The target is a DUF3850 domain-containing protein from Providencia, possibly just one domain of it. Its binding site consists mostly of β-strands, and the binder is a nanobody.

Target: MAKHLLKIKPEYFEKILRKEKRAEFRHNDRNFLCTDILILQEIKLTCGSRQGGEYTGREITCVITDVTKVNDVYAELAHLPEFVMLSFLVVERRL

Starting nanobody: EVQLVESGGGLVQAGGSLRLSCAASGSISRIVASRWYRQAPGKQRELVASIFFNGRTKYVDSVKGRFTISRDNAENTLYLQMNSLKPEDTAVYYCWDLVLSKNIYDYWGQGTQVTVSS

Folding the sequences together gives this model.
């Protein structure tokens, strides 16, 4: 089991809290596996920040239930950078 | 700390059935997911089945329709019902629990041997 810290904008963070959003679309820049943990850290964009934003302190912890590679579904996209759909269940919230 | 203890392994003829159990004990707050893995001699450990806290299950193709993973949440016990056993199912079977407490950790059992004779 690996833990993945991912930044998430407040709009999408709220959609997860409201149970409207149940997956994350991400660049396949690391080895995401089923039963890995996502820690989604809310970050608010601030103008002029070199880091591109400021953490709010809110977090959602999720367990990955499925990893769908876009190139496995749409082989015609294999010439593009690979993306994954990370399906998950919310385990814990820190608000 | 959590301890996992497997039982129910043994020798069985091809076509037979076994039921594996994995009892969890210790400081358990919430089990998020559980899995059975197996390792045959000279091979890498492989996933067999998963069950999530919402009851959703997943299986490797080679065991679909033959094996059933389940959990008794009141007893913190994970099961694997293995039917229509084949010699290629021969392995040491390990249980695995993903546990939420103050942090999230995974735990492994010691393993139980399953041997399927032809």
């Amino acid at each position: 089991m690996a833990k993945h810290l991912l930044k998430i904008k407040p709009e999408y963070f709220e959609k997860i809290l409201r149970k409207e959003k149940r997956a994350e679309f991400r660049h396949n820049d690391r080895n995401f596996l089923c039963t890995d943990i996502l820690i989604l850290q809310e970050i608010k964009l601030t103008c002029g920040s070199r880091q591109g934003g400021e953490y709010t302190g809110r977090e959602i912890t999720c367990v990955i239930t499925d990893v769908t590679k876009v190139n496995d579904v749409y082989a015609e996209l294999a010439h593009l950078p690979e993306f994954v759909m990370l399906s998950f269940l919310v385990v814990e919230r820190r608000l | 700390e959590v301890q996992l203890v497997e039982s129910g392994g043994g020798l069985v003829q091809a076509g037979g059935s076994l039921r594996l159990s994995c009892a969890a004990s210790g400081s358990i707050s919430r089990i998020v997911a559980s899995r059975w893995y197996r390792q045959a001699p000279g091979k890498q450990r492989e996933l067999v089945a998963s069950i999530f806290f919402n009851g959703r299950t997943k299986y490797v193709d080679s065991v679909k329709g033959r094996f059933t993973i389940s959990r008794d949440n009141a007893e913190n016990t994970l099961y694997l019902q293995m039917n229509s056993l084949k010699p290629e199912d021969t392995a040491v079977y390990y249980c695995w629990d993903l546990v939420l407490s103050k942090n999230i950790y995974d735990y492994w059992g010691q393993g139980t041997q399953v041997t399927v004779s032809s």

Numbering is sequential along each chain, without an antibody scheme. The site includes the target's nonpolar I37, V63, L89 and V91, polar T35 and T65, and charged K3, D66 and E92, with M1 and C34 in loops. All structures and outcomes here come from computation, not experiment. Each mutant is built from and compared with the reference, the best design so far, and all substitutions are in the binder.

## Mutant 1

Q: Would swapping the reference for F52I improve predicted binding?

A: No, a large setback. F52 in CDR2 rests against target T35, V63, T65 and L89, and the mutant cannot be docked reliably. Isoleucine is hydrophobic too, but probably cannot cover the same surface.

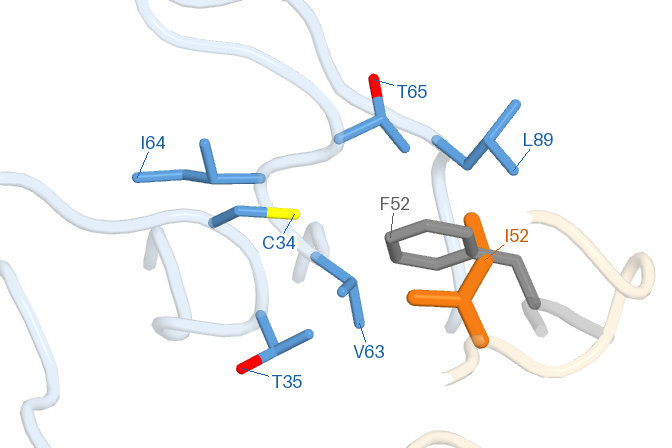
F52I near target T35, V63, T65 and L89, with the old side chain gray, the new one orange and target residues blue. Each close-up shows one of several predicted models, with close polar atoms joined by dashes; only those that persist from model to model count as bonds in the text.

## Mutant 2

Q: With N54F, does the modelled binder hold on any differently?

A: Yes, it loses much of its hold. N54 in CDR2 lies against target L89. Phenylalanine might seem a natural partner for leucine, yet the complex becomes uncertain, suggesting the ring is awkwardly large here.

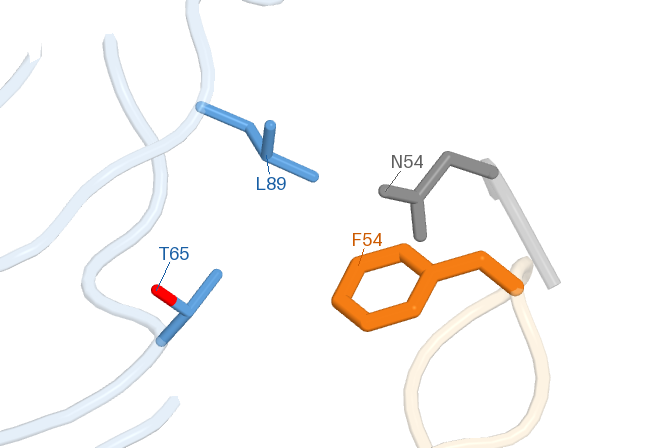
N54F near target T65 and L89.

## Mutant 3

Q: Is F52E predicted to improve on the reference?

A: No, a big step backward. No dependable binding mode emerges. Glutamate removes the ring and would put a charge against target V63 and L89, which cannot compensate it.

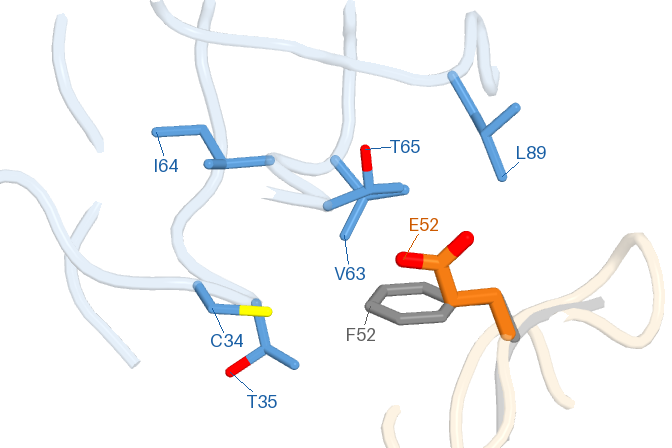
F52E overlaid on the reference pose, near target T35, V63, T65 and L89.

## Mutant 4

Q: Does the R35N, W96F, L98S mutant grip more tightly in the model?

A: Seemingly not; its grip loosens sharply. In the reference, CDR1's R35 hydrogen-bonds to target T35 and the C34 backbone, while CDR3's W96 and L98 contact target T35 and M1, respectively. All three shrink and the placement becomes unreliable, though no single substitution can be blamed.

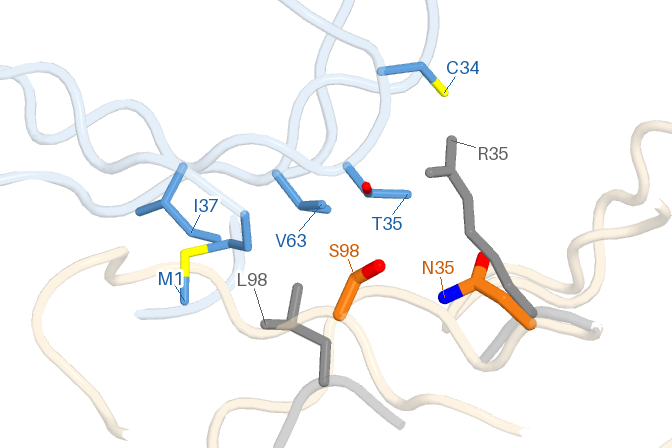
R35N and L98S overlaid on the reference pose, near target M1, C34, T35 and I37.

## Mutant 5

Q: Would N54W help or hurt the predicted interaction?

A: Hurt, badly. Tryptophan is bulkier still than phenylalanine, and again no convincing complex forms. The spot beside target L89 seems to favor a compact or polar residue.

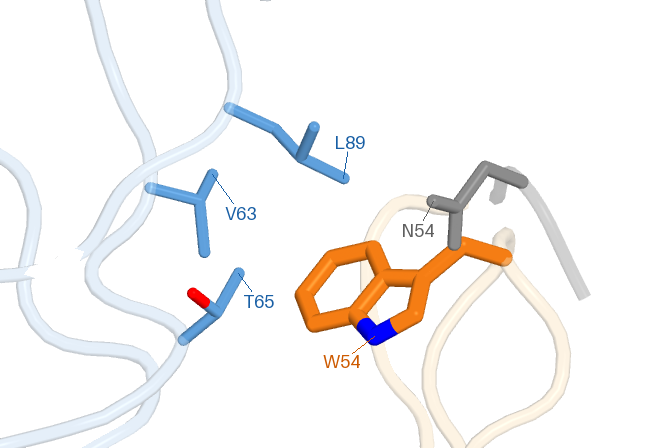
N54W near target V63, T65 and L89.

## Mutant 6

Q: What do R56D, L100F and I104L together do to the computed strength of the complex?

A: They weaken it. Position 56 in CDR2 has no lasting contact either way. In CDR3, F100 adds target V91 to its contact with E92, while L104 still meets target I37 but lacks I104's backbone hydrogen bond to target K3. Binder R30 gains a salt bridge to target E92. The lost bond may outweigh the gains, but the effects cannot be separated.

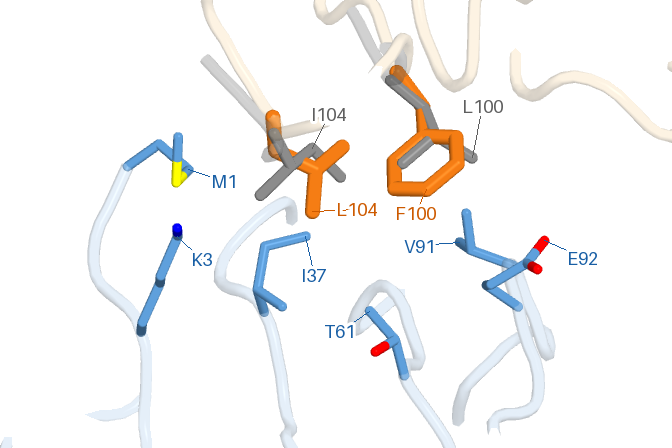
L100F and I104L near target K3, I37, V91 and E92.

## Mutant 7

Q: Would adopting F53D improve predicted binding?

A: No, a severe setback. F53 in CDR2 leans on target L89, and with aspartate the docking is doubtful. A short, charged side chain is probably a poor cover for leucine.

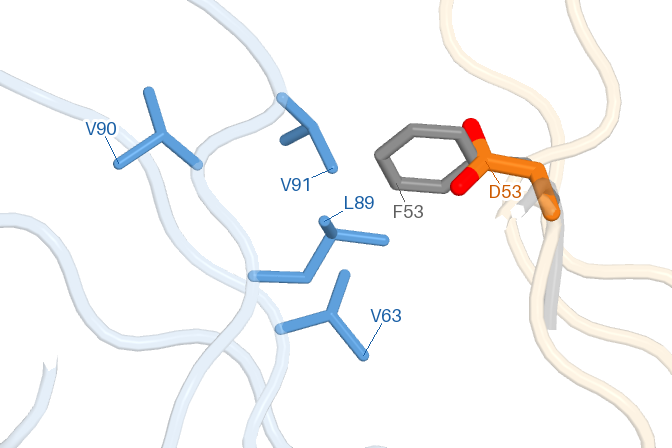
F53D near target V63, L89 and V91.

## Mutant 8

Q: Does R30K change the binder's modelled hold?

A: Yes, it holds on better. R30 in CDR1 hydrogen-bonds to the backbone of target V91, whereas lysine only grazes that residue, so the contacts do not explain the gain. This mutant becomes the reference.

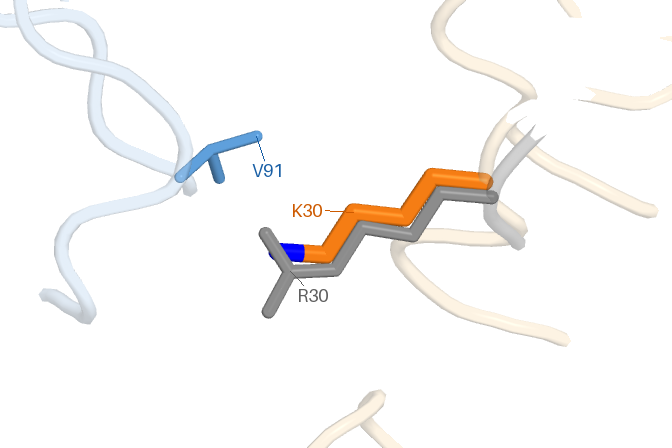
R30K near target V91.

## Mutant 9

Q: Is the F53N, I104D, D106F mutant a predicted improvement?

A: No, a long step backward, with no trustworthy pose. Polar residues replace F53 and I104, which cover target L89 and I37, and a ring replaces CDR3's D106, which brushes target M1. Lost hydrophobic contact is a plausible cause, though nothing is isolated.

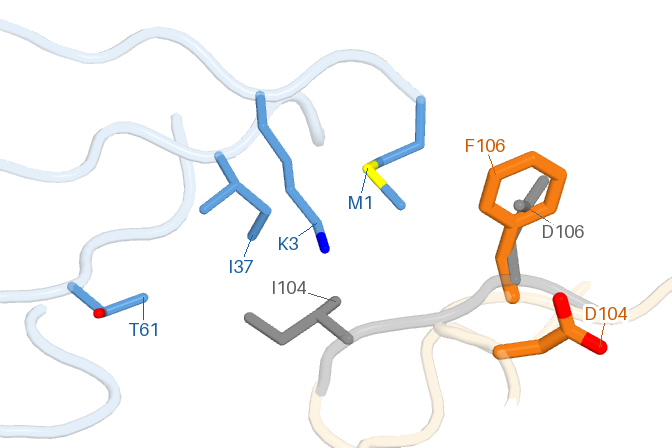
I104D and D106F overlaid on the reference pose, near target M1, K3 and I37.

## Mutant 10

Q: Is A33G expected to grip more tightly?

A: Seemingly not; its grip loosens greatly. A33 in CDR1 only skims target T35, yet glycine leaves the complex unresolved. Alanine's methyl group may help hold the local backbone in shape.

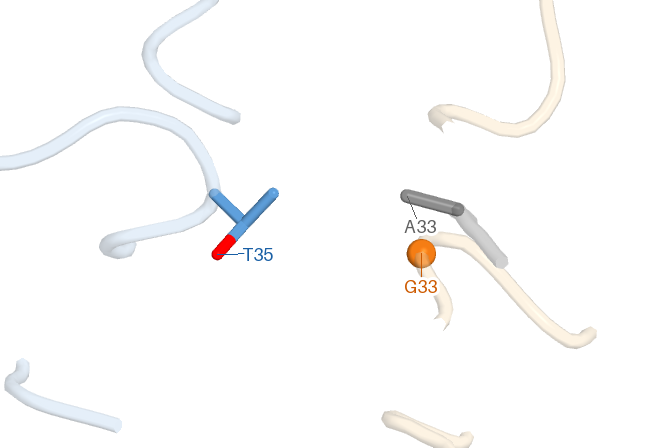
A33G near target T35.

## Mutant 11

Q: Would F52H help or hurt modelled binding?

A: Hurt, considerably. Histidine keeps a flat ring, but a smaller, polar one, and the binder finds no reliable placement. With isoleucine and glutamate also disfavored, the patch around target V63 and L89 appears to need both phenylalanine's breadth and its hydrophobicity.

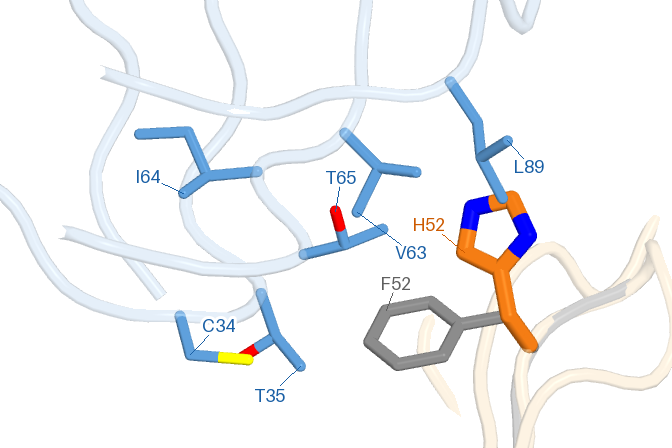
F52H overlaid on the reference pose, near target T35, V63, T65 and L89.

## Mutant 12

Q: What does S29R do to the predicted strength of the complex?

A: It strengthens it. S29 in CDR1 has no stable partner, but the long, positive arginine forms a salt bridge with target E92. That apparently outweighs the loss of binder R35's hydrogen bond to the target C34 backbone. The reference now carries S29R and R30K.

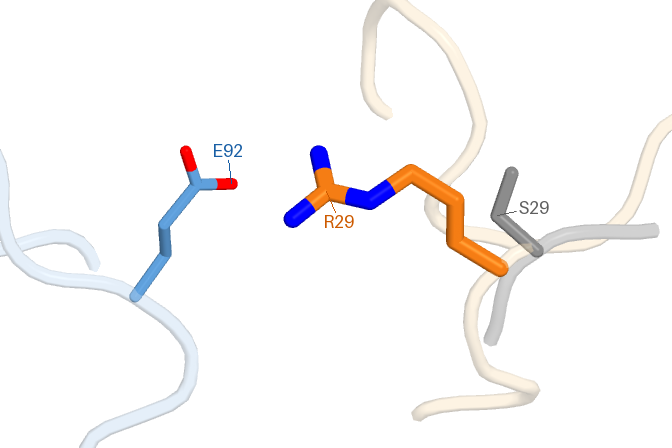
S29R near target E92.

## Mutant 13

Q: Would switching to N54Y improve predicted binding?

A: No, a major setback. Tyrosine replaces the asparagine beside target L89, and the pose becomes uncertain. Its polar hydroxyl does not seem to offset the ring's bulk.

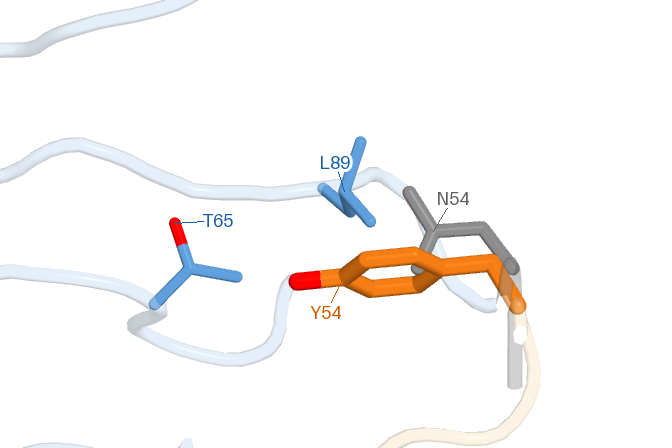
N54Y near target T65 and L89.

## Mutant 14

Q: With Y105L, does the modelled binder hold on any differently?

A: Not really; much as before. Tyrosine and leucine at this CDR3 position both just brush target M1, so the ring probably contributes little. The reference stays.

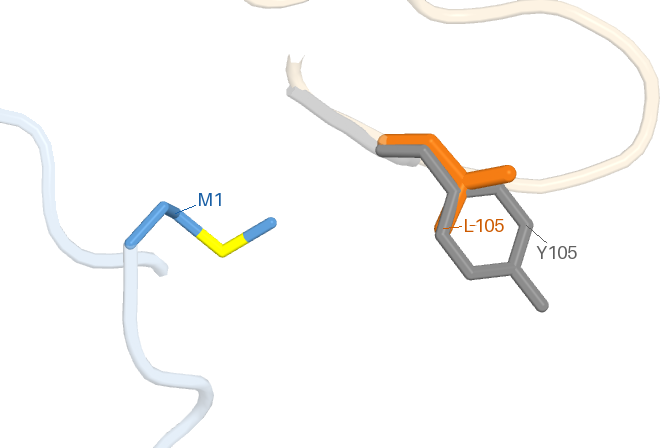
Y105L near target M1.

## Mutant 15

Q: Is A33E predicted to improve on the reference?

A: No, a large step backward. Glutamate brings length and charge next to target T35, and no credible complex results. Since glycine also fares badly, this position seems to need something small but not empty.

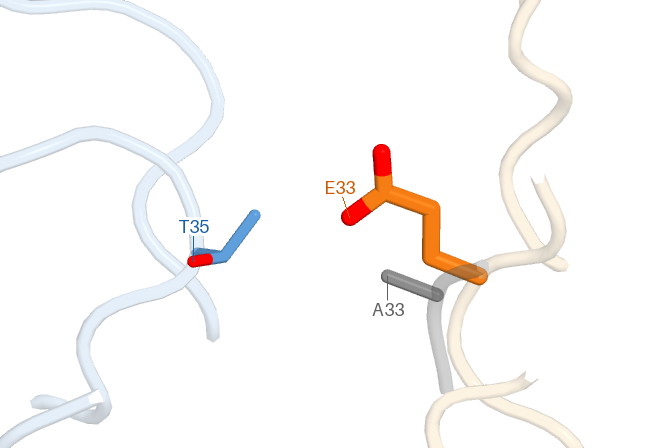
A33E near target T35.

## Mutant 16

Q: Does I104K grip more tightly in the model?

A: Seemingly not; its grip is far looser. Both the contact with target I37 and the backbone hydrogen bond to target K3 vanish, perhaps because lysine suits neither a hydrophobic neighbor nor a positive one. Binder K30 and L100 now meet target V91, and binder R56 hydrogen-bonds to target T65, without making up the loss.

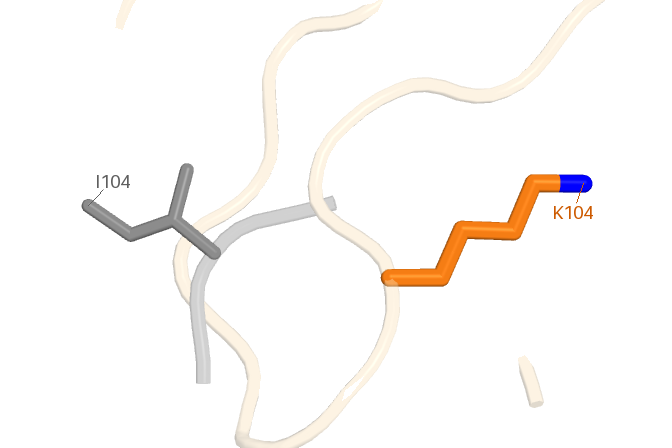
I104K, with the reference binder overlaid on the mutant's pose.

## Mutant 17

Q: Would D106E help or hurt the predicted interaction?

A: Neither, really. D106 rests against target M1 in the current reference, and the longer glutamate hydrogen-bonds to that residue's backbone instead. The exchange seems even, and the reference keeps D106.

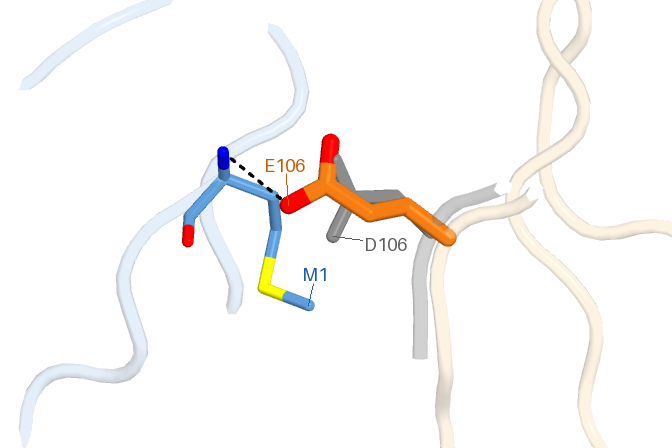
D106E near target M1.

## Mutant 18

Q: What do R56L, K102R and Y105T together do to the computed strength of the complex?

A: They strengthen it. L56 settles against target T65, where arginine had no lasting contact. Position 102 in CDR3 remains without a steady partner, and T105 only grazes target M1, as tyrosine did. Leucine meeting threonine's methyl group is a plausible explanation, but it is not tested alone. All three enter the reference.

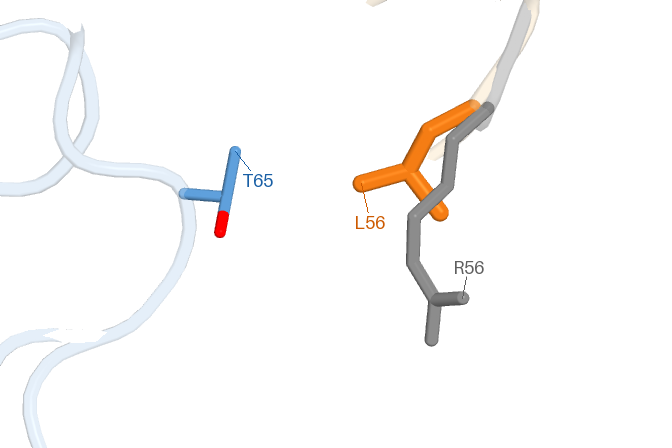
R56L near target T65.

## Mutant 19

Q: Would N54Y, made on this updated reference, improve predicted binding?

A: No, a setback, though milder than before. This time tyrosine keeps the contact with target L89, and binder F53 gains one with target V91. The ring can evidently be accommodated in this background, but the contacts do not show why asparagine is still preferred.

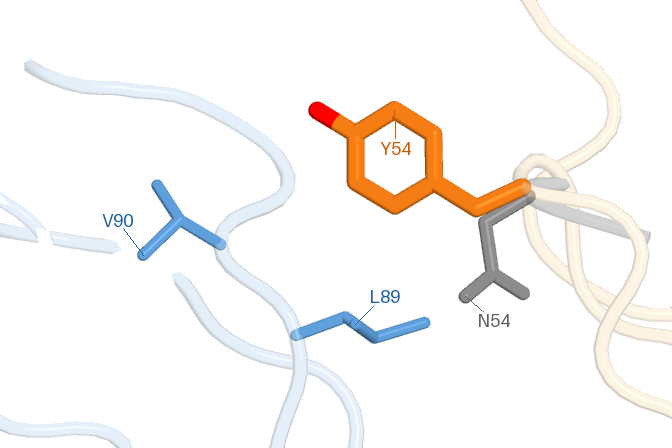
N54Y near target L89 and V90.

## What this target wants

The best design is mutant 18, which carries S29R, R30K, R56L, K102R and Y105T. Its modelled interface is confident, and it is predicted to bind far better than the start.

Final nanobody: EVQLVESGGGLVQAGGSLRLSCAASGSIRKIVASRWYRQAPGKQRELVASIFFNGLTKYVDSVKGRFTISRDNAENTLYLQMNSLKPEDTAVYYCWDLVLSRNITDYWGQGTQVTVSS

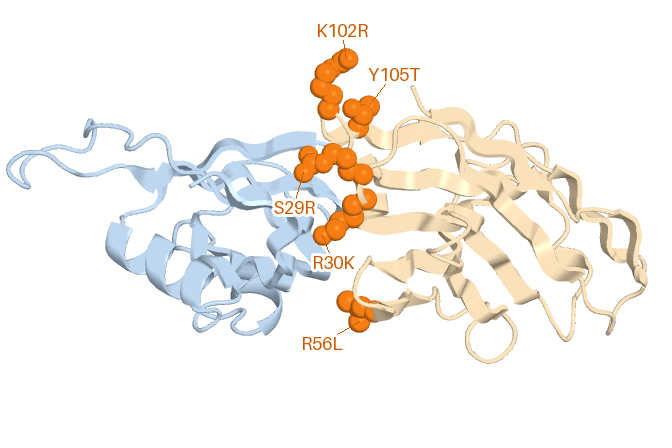
The final complex, with the target pale blue, the binder pale orange and side chains that differ from the start as orange spheres.

The predictions favor a hydrophobic center: binder F52 spread over target C34, T35, V63, T65 and L89, with F53 also covering L89. In CDR3 they favor I104, which lies against target I37 and hydrogen-bonds through its backbone to target K3. Binder R35, W96 and L98 cover target T35, M1 and I37, and fare badly when shrunk together. Binder V32 (on target V63 and V91) and K58 (paired with target D66) persist but are never varied.

The predicted gains come from around this center: a long, positive side chain at binder position 29 for target E92, lysine at 30, and possibly leucine at 56 against target T65. Binder positions 105 and 106 tolerate some change.

The predictions disfavor replacing the binder's F52, putting charge at 53 or 104, installing a large aromatic at 54, and exchanging A33 for glycine or glutamate.